# Substitutions in a minibinder against an HrcA DNA-binding domain protein

The target is the winged helix-turn-helix transcription repressor HrcA DNA-binding domain-containing protein from Candidatus Verstraetearchaeota.

Target sequence: MKVSAFSSTRSTIDPSKILEDSLKKICFRVLTNLQKKILLYIIENEKREITLSSQAKEIAKIMKIPEPTVKWNLRILRDLNLIECGSINNKGIPIRLTYAGLIIANSIKEGIR

Starting binder sequence: NEEEMSESEREIRARLQRLFPRAISLLMENRQVLRLLEQAGPEEAEELERAAEIITRQALEVAEEIEEVEAQQ

All structures and binding outcomes here are computed by a model, and none is measured experimentally.

## Variant 1

The reference is the best design so far, initially the starting binder. What does R13K+Q73N do to it?

Prediction: Binding is about the same, so the reference stays. The binder's Arg13 hydrogen-bonds to the backbone of target Arg29 and Val30, which the shorter lysine only grazes. Asn73 also loses the bond from Gln73 to target Arg29. These polar contacts appear dispensable.

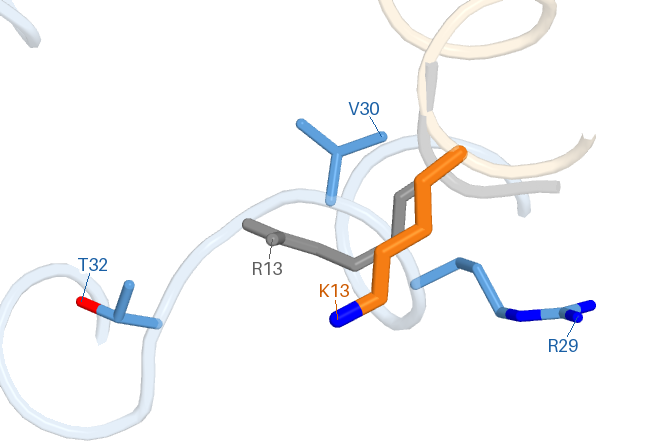
R13K beside target Arg29, Val30 and Thr32, with the old side chain gray, the new one orange and target residues blue. In every panel, a dashed line is a polar contact in that particular model; the text follows the consensus of the predictions, so the two can differ.

## Variant 2

How does R31I+E67Q, with one substitution in each helix, compare?

Prediction: The pair is computed to be neutral. Binder Ile31 still rests against target Tyr99 but cannot hydrogen-bond to it as arginine does, suggesting that this bond adds little. Neither residue at binder position 67 makes lasting contact.

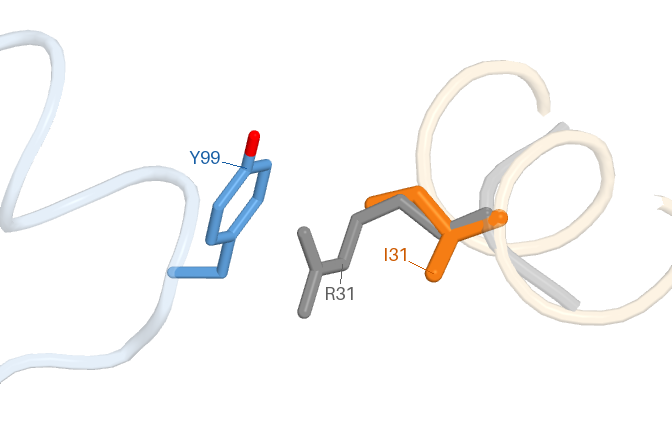
R31I with target Tyr99.

## Variant 3

What follows from R31L+A59S?

Prediction: No appreciable change is expected. Binder Leu31 likewise keeps the contact with target Tyr99 without the hydrogen bond. In the binder's second helix, Ser59 touches target Pro15 and Ile18 as well as Leu19, the alanine's partner, to no evident advantage.

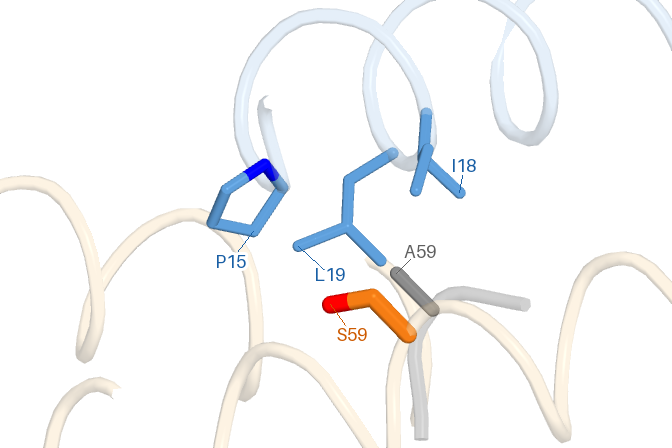
A59S with target Pro15, Ile18 and Leu19.

## Variant 4

Does R31F+E70A alter binding?

Prediction: The variant is predicted to bind about as tightly as the reference. Binder Phe31 lies against target Tyr99, so aromatic and aliphatic side chains both fit here. Ala70 replaces a glutamate at the edge of the interface, and its backbone hydrogen-bonds to target Arg29.

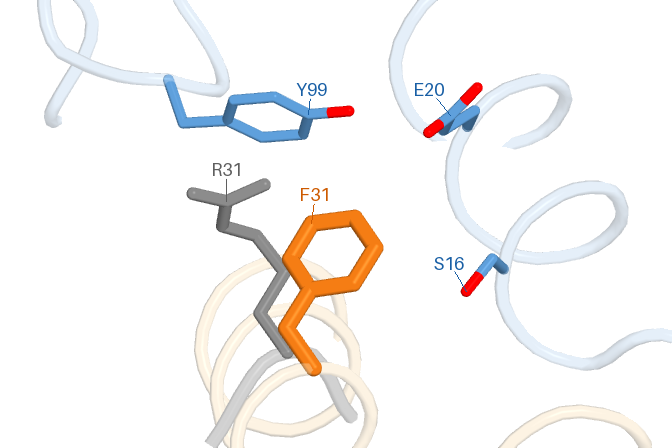
R31F with target Ser16, Glu20 and Tyr99.

## Variant 5

What is the effect of R13Q+L19F, both in the first helix?

Prediction: Computed binding holds steady. Binder Gln13 keeps a hydrogen bond to the backbone of target Arg29 and leans on Arg29 and Val30, so a positive charge seems unnecessary. The binder's Phe19, like the leucine before it, only brushes target Ile26.

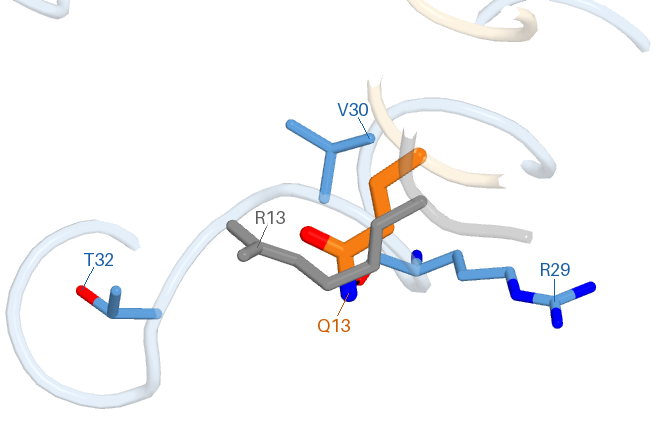
R13Q with target Arg29, Val30 and Thr32.

## Variant 6

How does the binder fare with L19M+L27S?

Prediction: Neither tighter nor weaker binding is expected. Binder Met19 remains marginal, while the small, polar Ser27 gives up leucine's close contact with target Leu19 and Tyr99. New contacts from binder Phe20 to target Val30 and Ile104 may compensate.

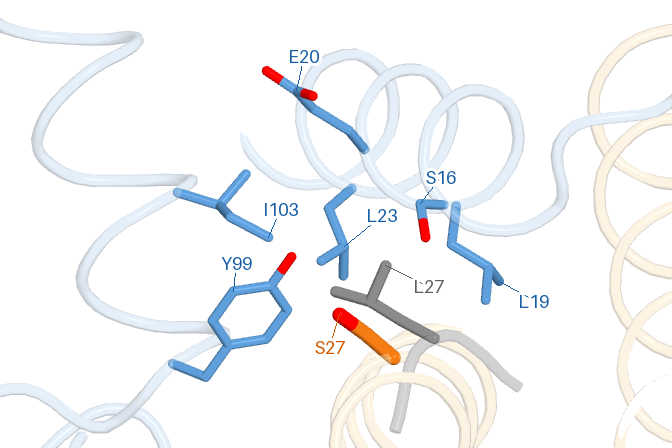
L27S with target Ser16, Leu19, Glu20, Leu23, Tyr99 and Ile103.

## Variant 7

What happens with Q17R+P21I, a turn apart in the first helix?

Prediction: The variant is predicted to bind more tightly and becomes the reference. Binder Pro21 has no stable partner, whereas Ile21 meets target Leu80. Arg17 trades glutamine's contact with target Val30 for glancing ones with Val30, Ile76 and Leu80, and binder Phe20 extends to target Val30 and Ile104.

Covering Leu80 with a hydrophobic side chain plausibly helps, as may removing a proline from a helix, though neither substitution is tested alone.

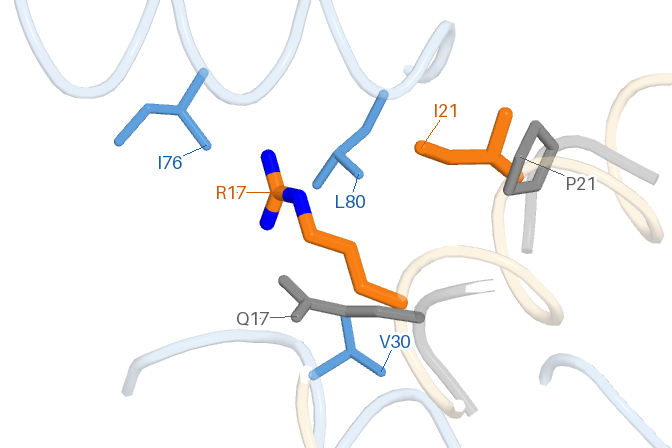
Q17R+P21I with target Val30, Ile76 and Leu80.

## Variant 8

With Arg17 and Ile21 carried forward, what does A23V+L26Y do?

Prediction: The model finds little difference. Binder Val23 adds target Leu19 and Ser22 to alanine's contact with Leu23, and Tyr26 takes over leucine's place against target Leu19. The extra bulk fits without apparent benefit.

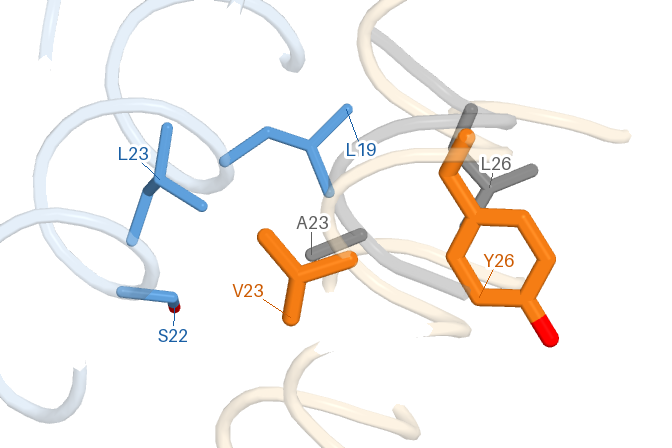
A23V+L26Y with target Leu19, Ser22 and Leu23.

## Variant 9

Does L26I+L34M make a difference?

Prediction: Binding is computed to be essentially unchanged. Binder Ile26 also sits against target Leu19, which seems to accept hydrophobic partners of varied shape. Binder position 34 stays clear of the target as either leucine or methionine.

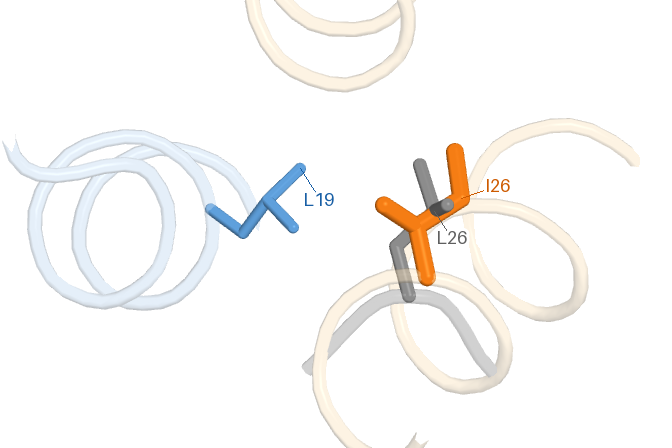
L26I with target Leu19.

## Variant 10

How does I12T+E67D compare with the reference?

Prediction: The two are expected to bind about equally. Binder Asp67 forms a salt bridge with target Lys25, which glutamate only skims, but exposed ion pairs often gain little over contact with water. Binder Thr12, like isoleucine, scarcely reaches target Arg29.

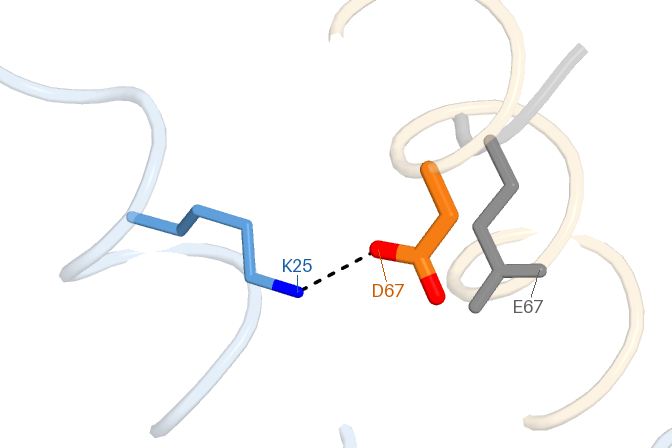
E67D with target Lys25.

## Variant 11

What comes of I12S+M28E?

Prediction: This pair is neutral in the model. Binder Ser12 loses a faint contact with target Arg29. Met28 only grazes target Asn81 and Thr98, and glutamate still grazes Asn81. Both binder positions seem peripheral enough in this reference to take polar residues.

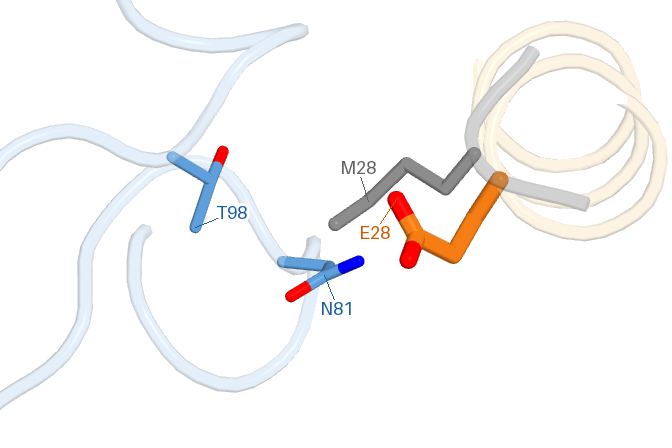
M28E with target Asn81 and Thr98.

## Variant 12

What is the result of I24F+R31D?

Prediction: The variant is predicted to bind far more weakly and is discarded. Binder Ile24 nestles among target Leu23, Asn81, Leu82 and Ala100, but phenylalanine retains only Ala100. Binder Phe20 loses target Val30 and Ile104, and Ile21 loses Leu80, suggesting that the ring disrupts the fit of its neighbors.

Asp31 also abandons target Tyr99, a contact that every earlier residue at binder position 31 keeps, so either substitution could be responsible.

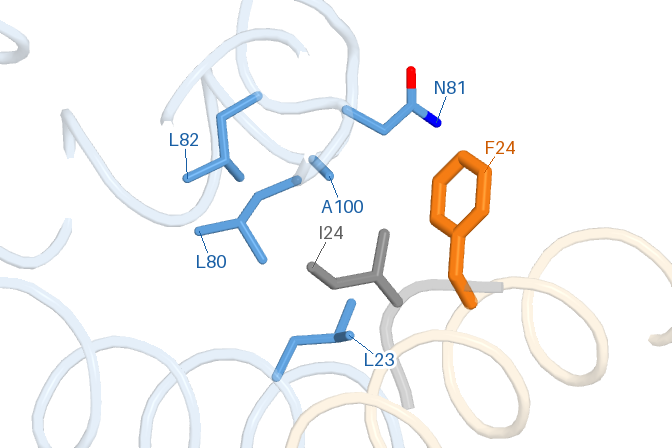
I24F with target Leu23, Leu80, Asn81, Leu82 and Ala100.

## Variant 13

How does A23F+L34Y affect binding?

Prediction: The pair is computed to be strongly unfavorable. Binder Phe23 reaches beyond target Leu23 to Ser22 and Ile26, and Tyr34 newly meets target Pro15. However, the binder shifts, separating its Leu16, Phe20 and Leu26 from target Arg29, Ile104 and Leu19, respectively.

Since valine fits at position 23 and methionine at 34, one or both rings are probably too large for the original arrangement.

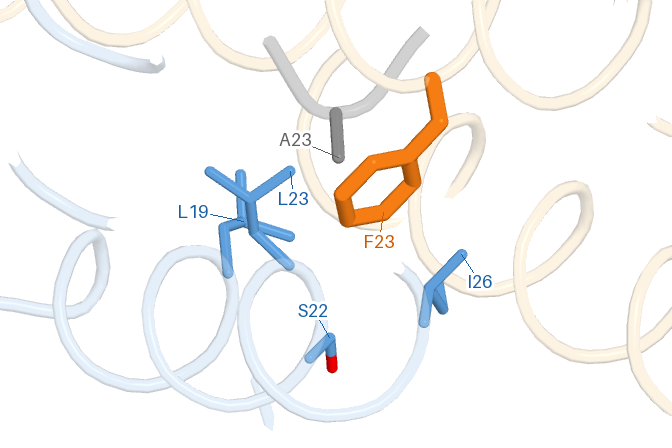
A23F with target Leu19, Ser22, Leu23 and Ile26.

## Variant 14

What does E49S+A63M do in the second helix?

Prediction: Expected binding remains much as it is. Binder Met63 settles against target Ile18, which alanine hardly touches, yet the added hydrophobic contact brings no clear gain. Neither glutamate nor serine at binder position 49 engages the target steadily.

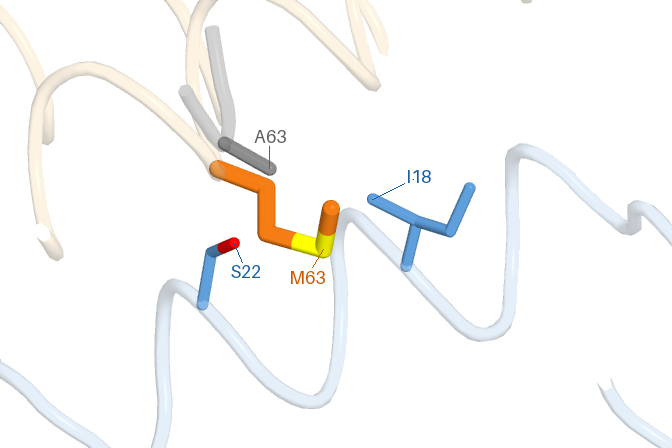
A63M with target Ile18 and Ser22.

## Variant 15

How does the binder respond to F20L+L27K?

Prediction: Much weaker binding is predicted. Binder Phe20 fills a hydrophobic patch formed by target Leu23, Ile26, Cys27, Val30, Leu80, Leu82 and Ile104, and leucine keeps only Ile26, Cys27 and Leu80. Binder Lys27 hydrogen-bonds to target Ser16, while binder Asn30 loses its bond to that serine.

Serine is tolerated at position 27, which points toward the missing ring as the main cost. A lysine beside target Leu19, Tyr99 and Ile103 may carry its own penalty, however.

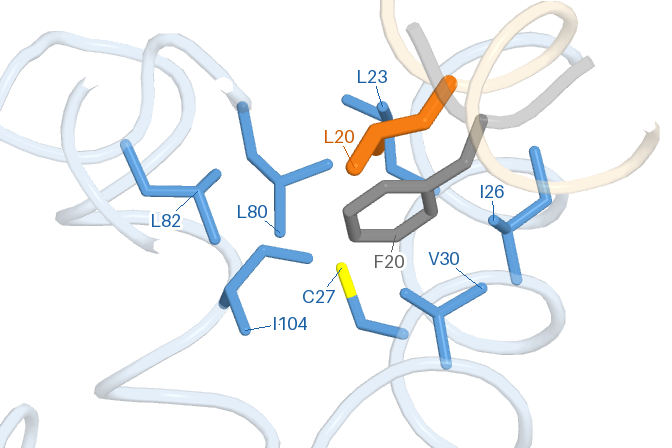
F20L with target Leu23, Ile26, Cys27, Val30, Leu80, Leu82 and Ile104.

## Variant 16

What happens when E49K+E70R reverses two charges?

Prediction: The variant is computed to match the reference. Binder Lys49 finds no lasting partner. Arg70 keeps glutamate's contact with target Lys25 and adds Ile26, which may offset the repulsion from bringing its positive charge near Lys25.

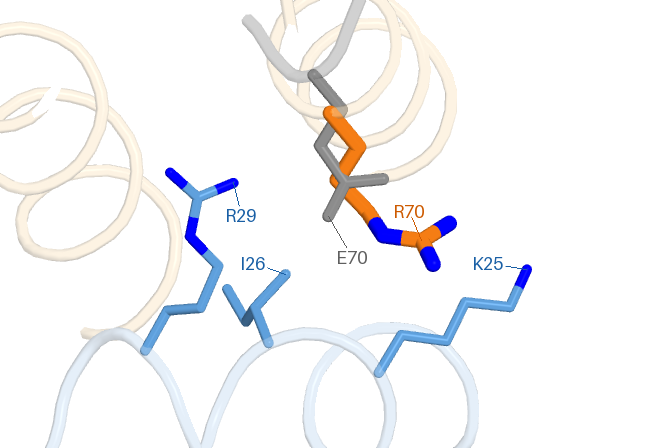
E70R with target Lys25, Ile26 and Arg29.

## Variant 17

What is the outcome of L60K+I66A?

Prediction: The variant is predicted to bind more weakly. Binder Leu60 contacts target Ile13 and Ile18, but lysine keeps only Ile18. Trimming binder Ile66 to alanine preserves target Ile26 and loses Ser22, a contact also lost in some neutral variants. Reduced hydrophobic coverage by the second helix is a likely cause, though the two shares cannot be separated.

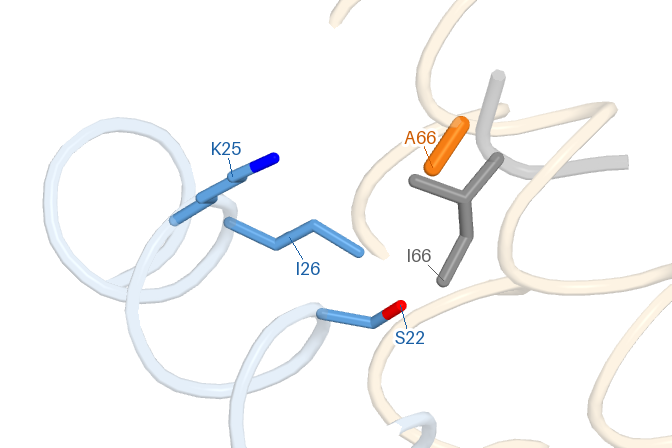
I66A with target Ser22, Lys25 and Ile26.

## Variant 18

How does I24A+Q73E compare?

Prediction: The pair is computed to be favorable, and the variant becomes the reference. Binder Ala24 keeps target Leu23 but gives up Asn81, Leu82 and Ala100. Target Asn81 now meets binder Met28 and hydrogen-bonds to the backbone of Ile21, as though the smaller side chain lets the helix sit closer.

At the binder's C terminus, Glu73 forms a salt bridge with target Arg29, where Gln73 has no steady contact, and Glu70 pairs with target Lys25. Improved fit, complementary charge or both could explain the gain.

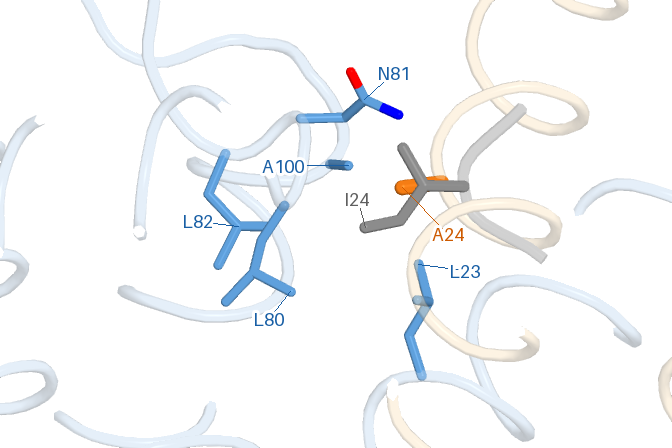
I24A with target Leu23, Leu80, Asn81, Leu82 and Ala100.

## Variant 19

With Ala24 and Glu73 carried forward, what does I12L+A24M do?

Prediction: Binding is predicted to be far weaker, so the reference stays. Binder Met24 regains target Asn81, Leu82 and Ala100. However, binder Ile21 loses its backbone bond to Asn81, and Phe20 and Met28 lose target Ile104 and Thr98, respectively.

Binder Leu12 remains marginal beside target Arg29, at a position that tolerates threonine and serine. Crowding by Met24 is therefore the likelier cause, consistent with the Phe24 and Ala24 variants.

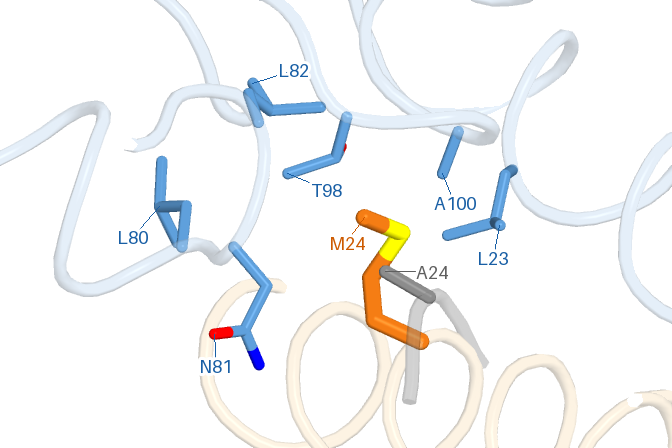
A24M with target Leu23, Leu80, Asn81, Leu82, Thr98 and Ala100.

## The final design

The best design is variant 18, carrying Q17R+P21I+I24A+Q73E. It is predicted to bind far more tightly than the starting binder, and its interface is modelled with confidence.

Final binder sequence: NEEEMSESEREIRARLRRLFIRAASLLMENRQVLRLLEQAGPEEAEELERAAEIITRQALEVAEEIEEVEAQE

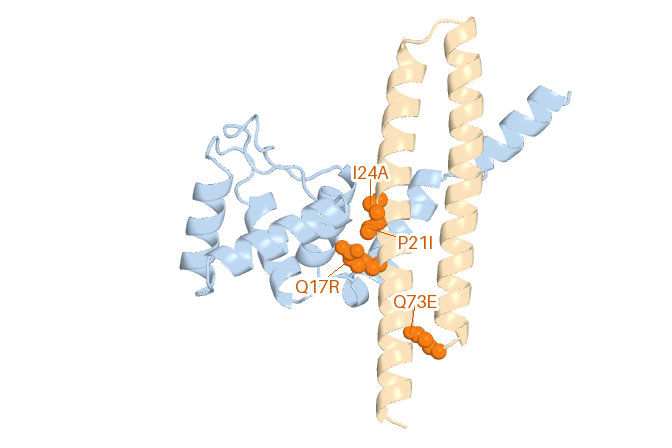
The whole final complex, with the target pale blue, the binder pale orange and side chains that differ from the start as orange spheres.

## What this target wants from a binder

Although every variant pairs two substitutions, the predictions favor a consistent pattern. In the first helix, binder Phe20 supplies an aromatic ring for the patch around target Leu23, Ile26, Val30 and Leu82, with hydrophobic Ile21 and the long Arg17 side chain against target Leu80. Small residues suit the binder positions facing target Leu23: alanine or valine at 23, and alanine at 24. Binder positions 26 and 31 accept varied side chains that maintain contact with target Leu19 and Tyr99, respectively.

In the second helix, the predictions favor keeping binder Leu60 and Ile66 against the target's hydrophobic Ile18 and Ile26. Binder Glu70 and Glu73 complement target Lys25 and Arg29, though peripheral polar contacts often come and go with little computed effect.

The changes to avoid are those found in variants predicted to bind more weakly, chiefly phenylalanine at binder position 23, phenylalanine or methionine at 24, leucine in place of Phe20, and the loss of Leu60 and Ile66 together. Lys27, Asp31 and Tyr34 also warrant caution. Added contact is not enough when it disturbs the fit around Phe20.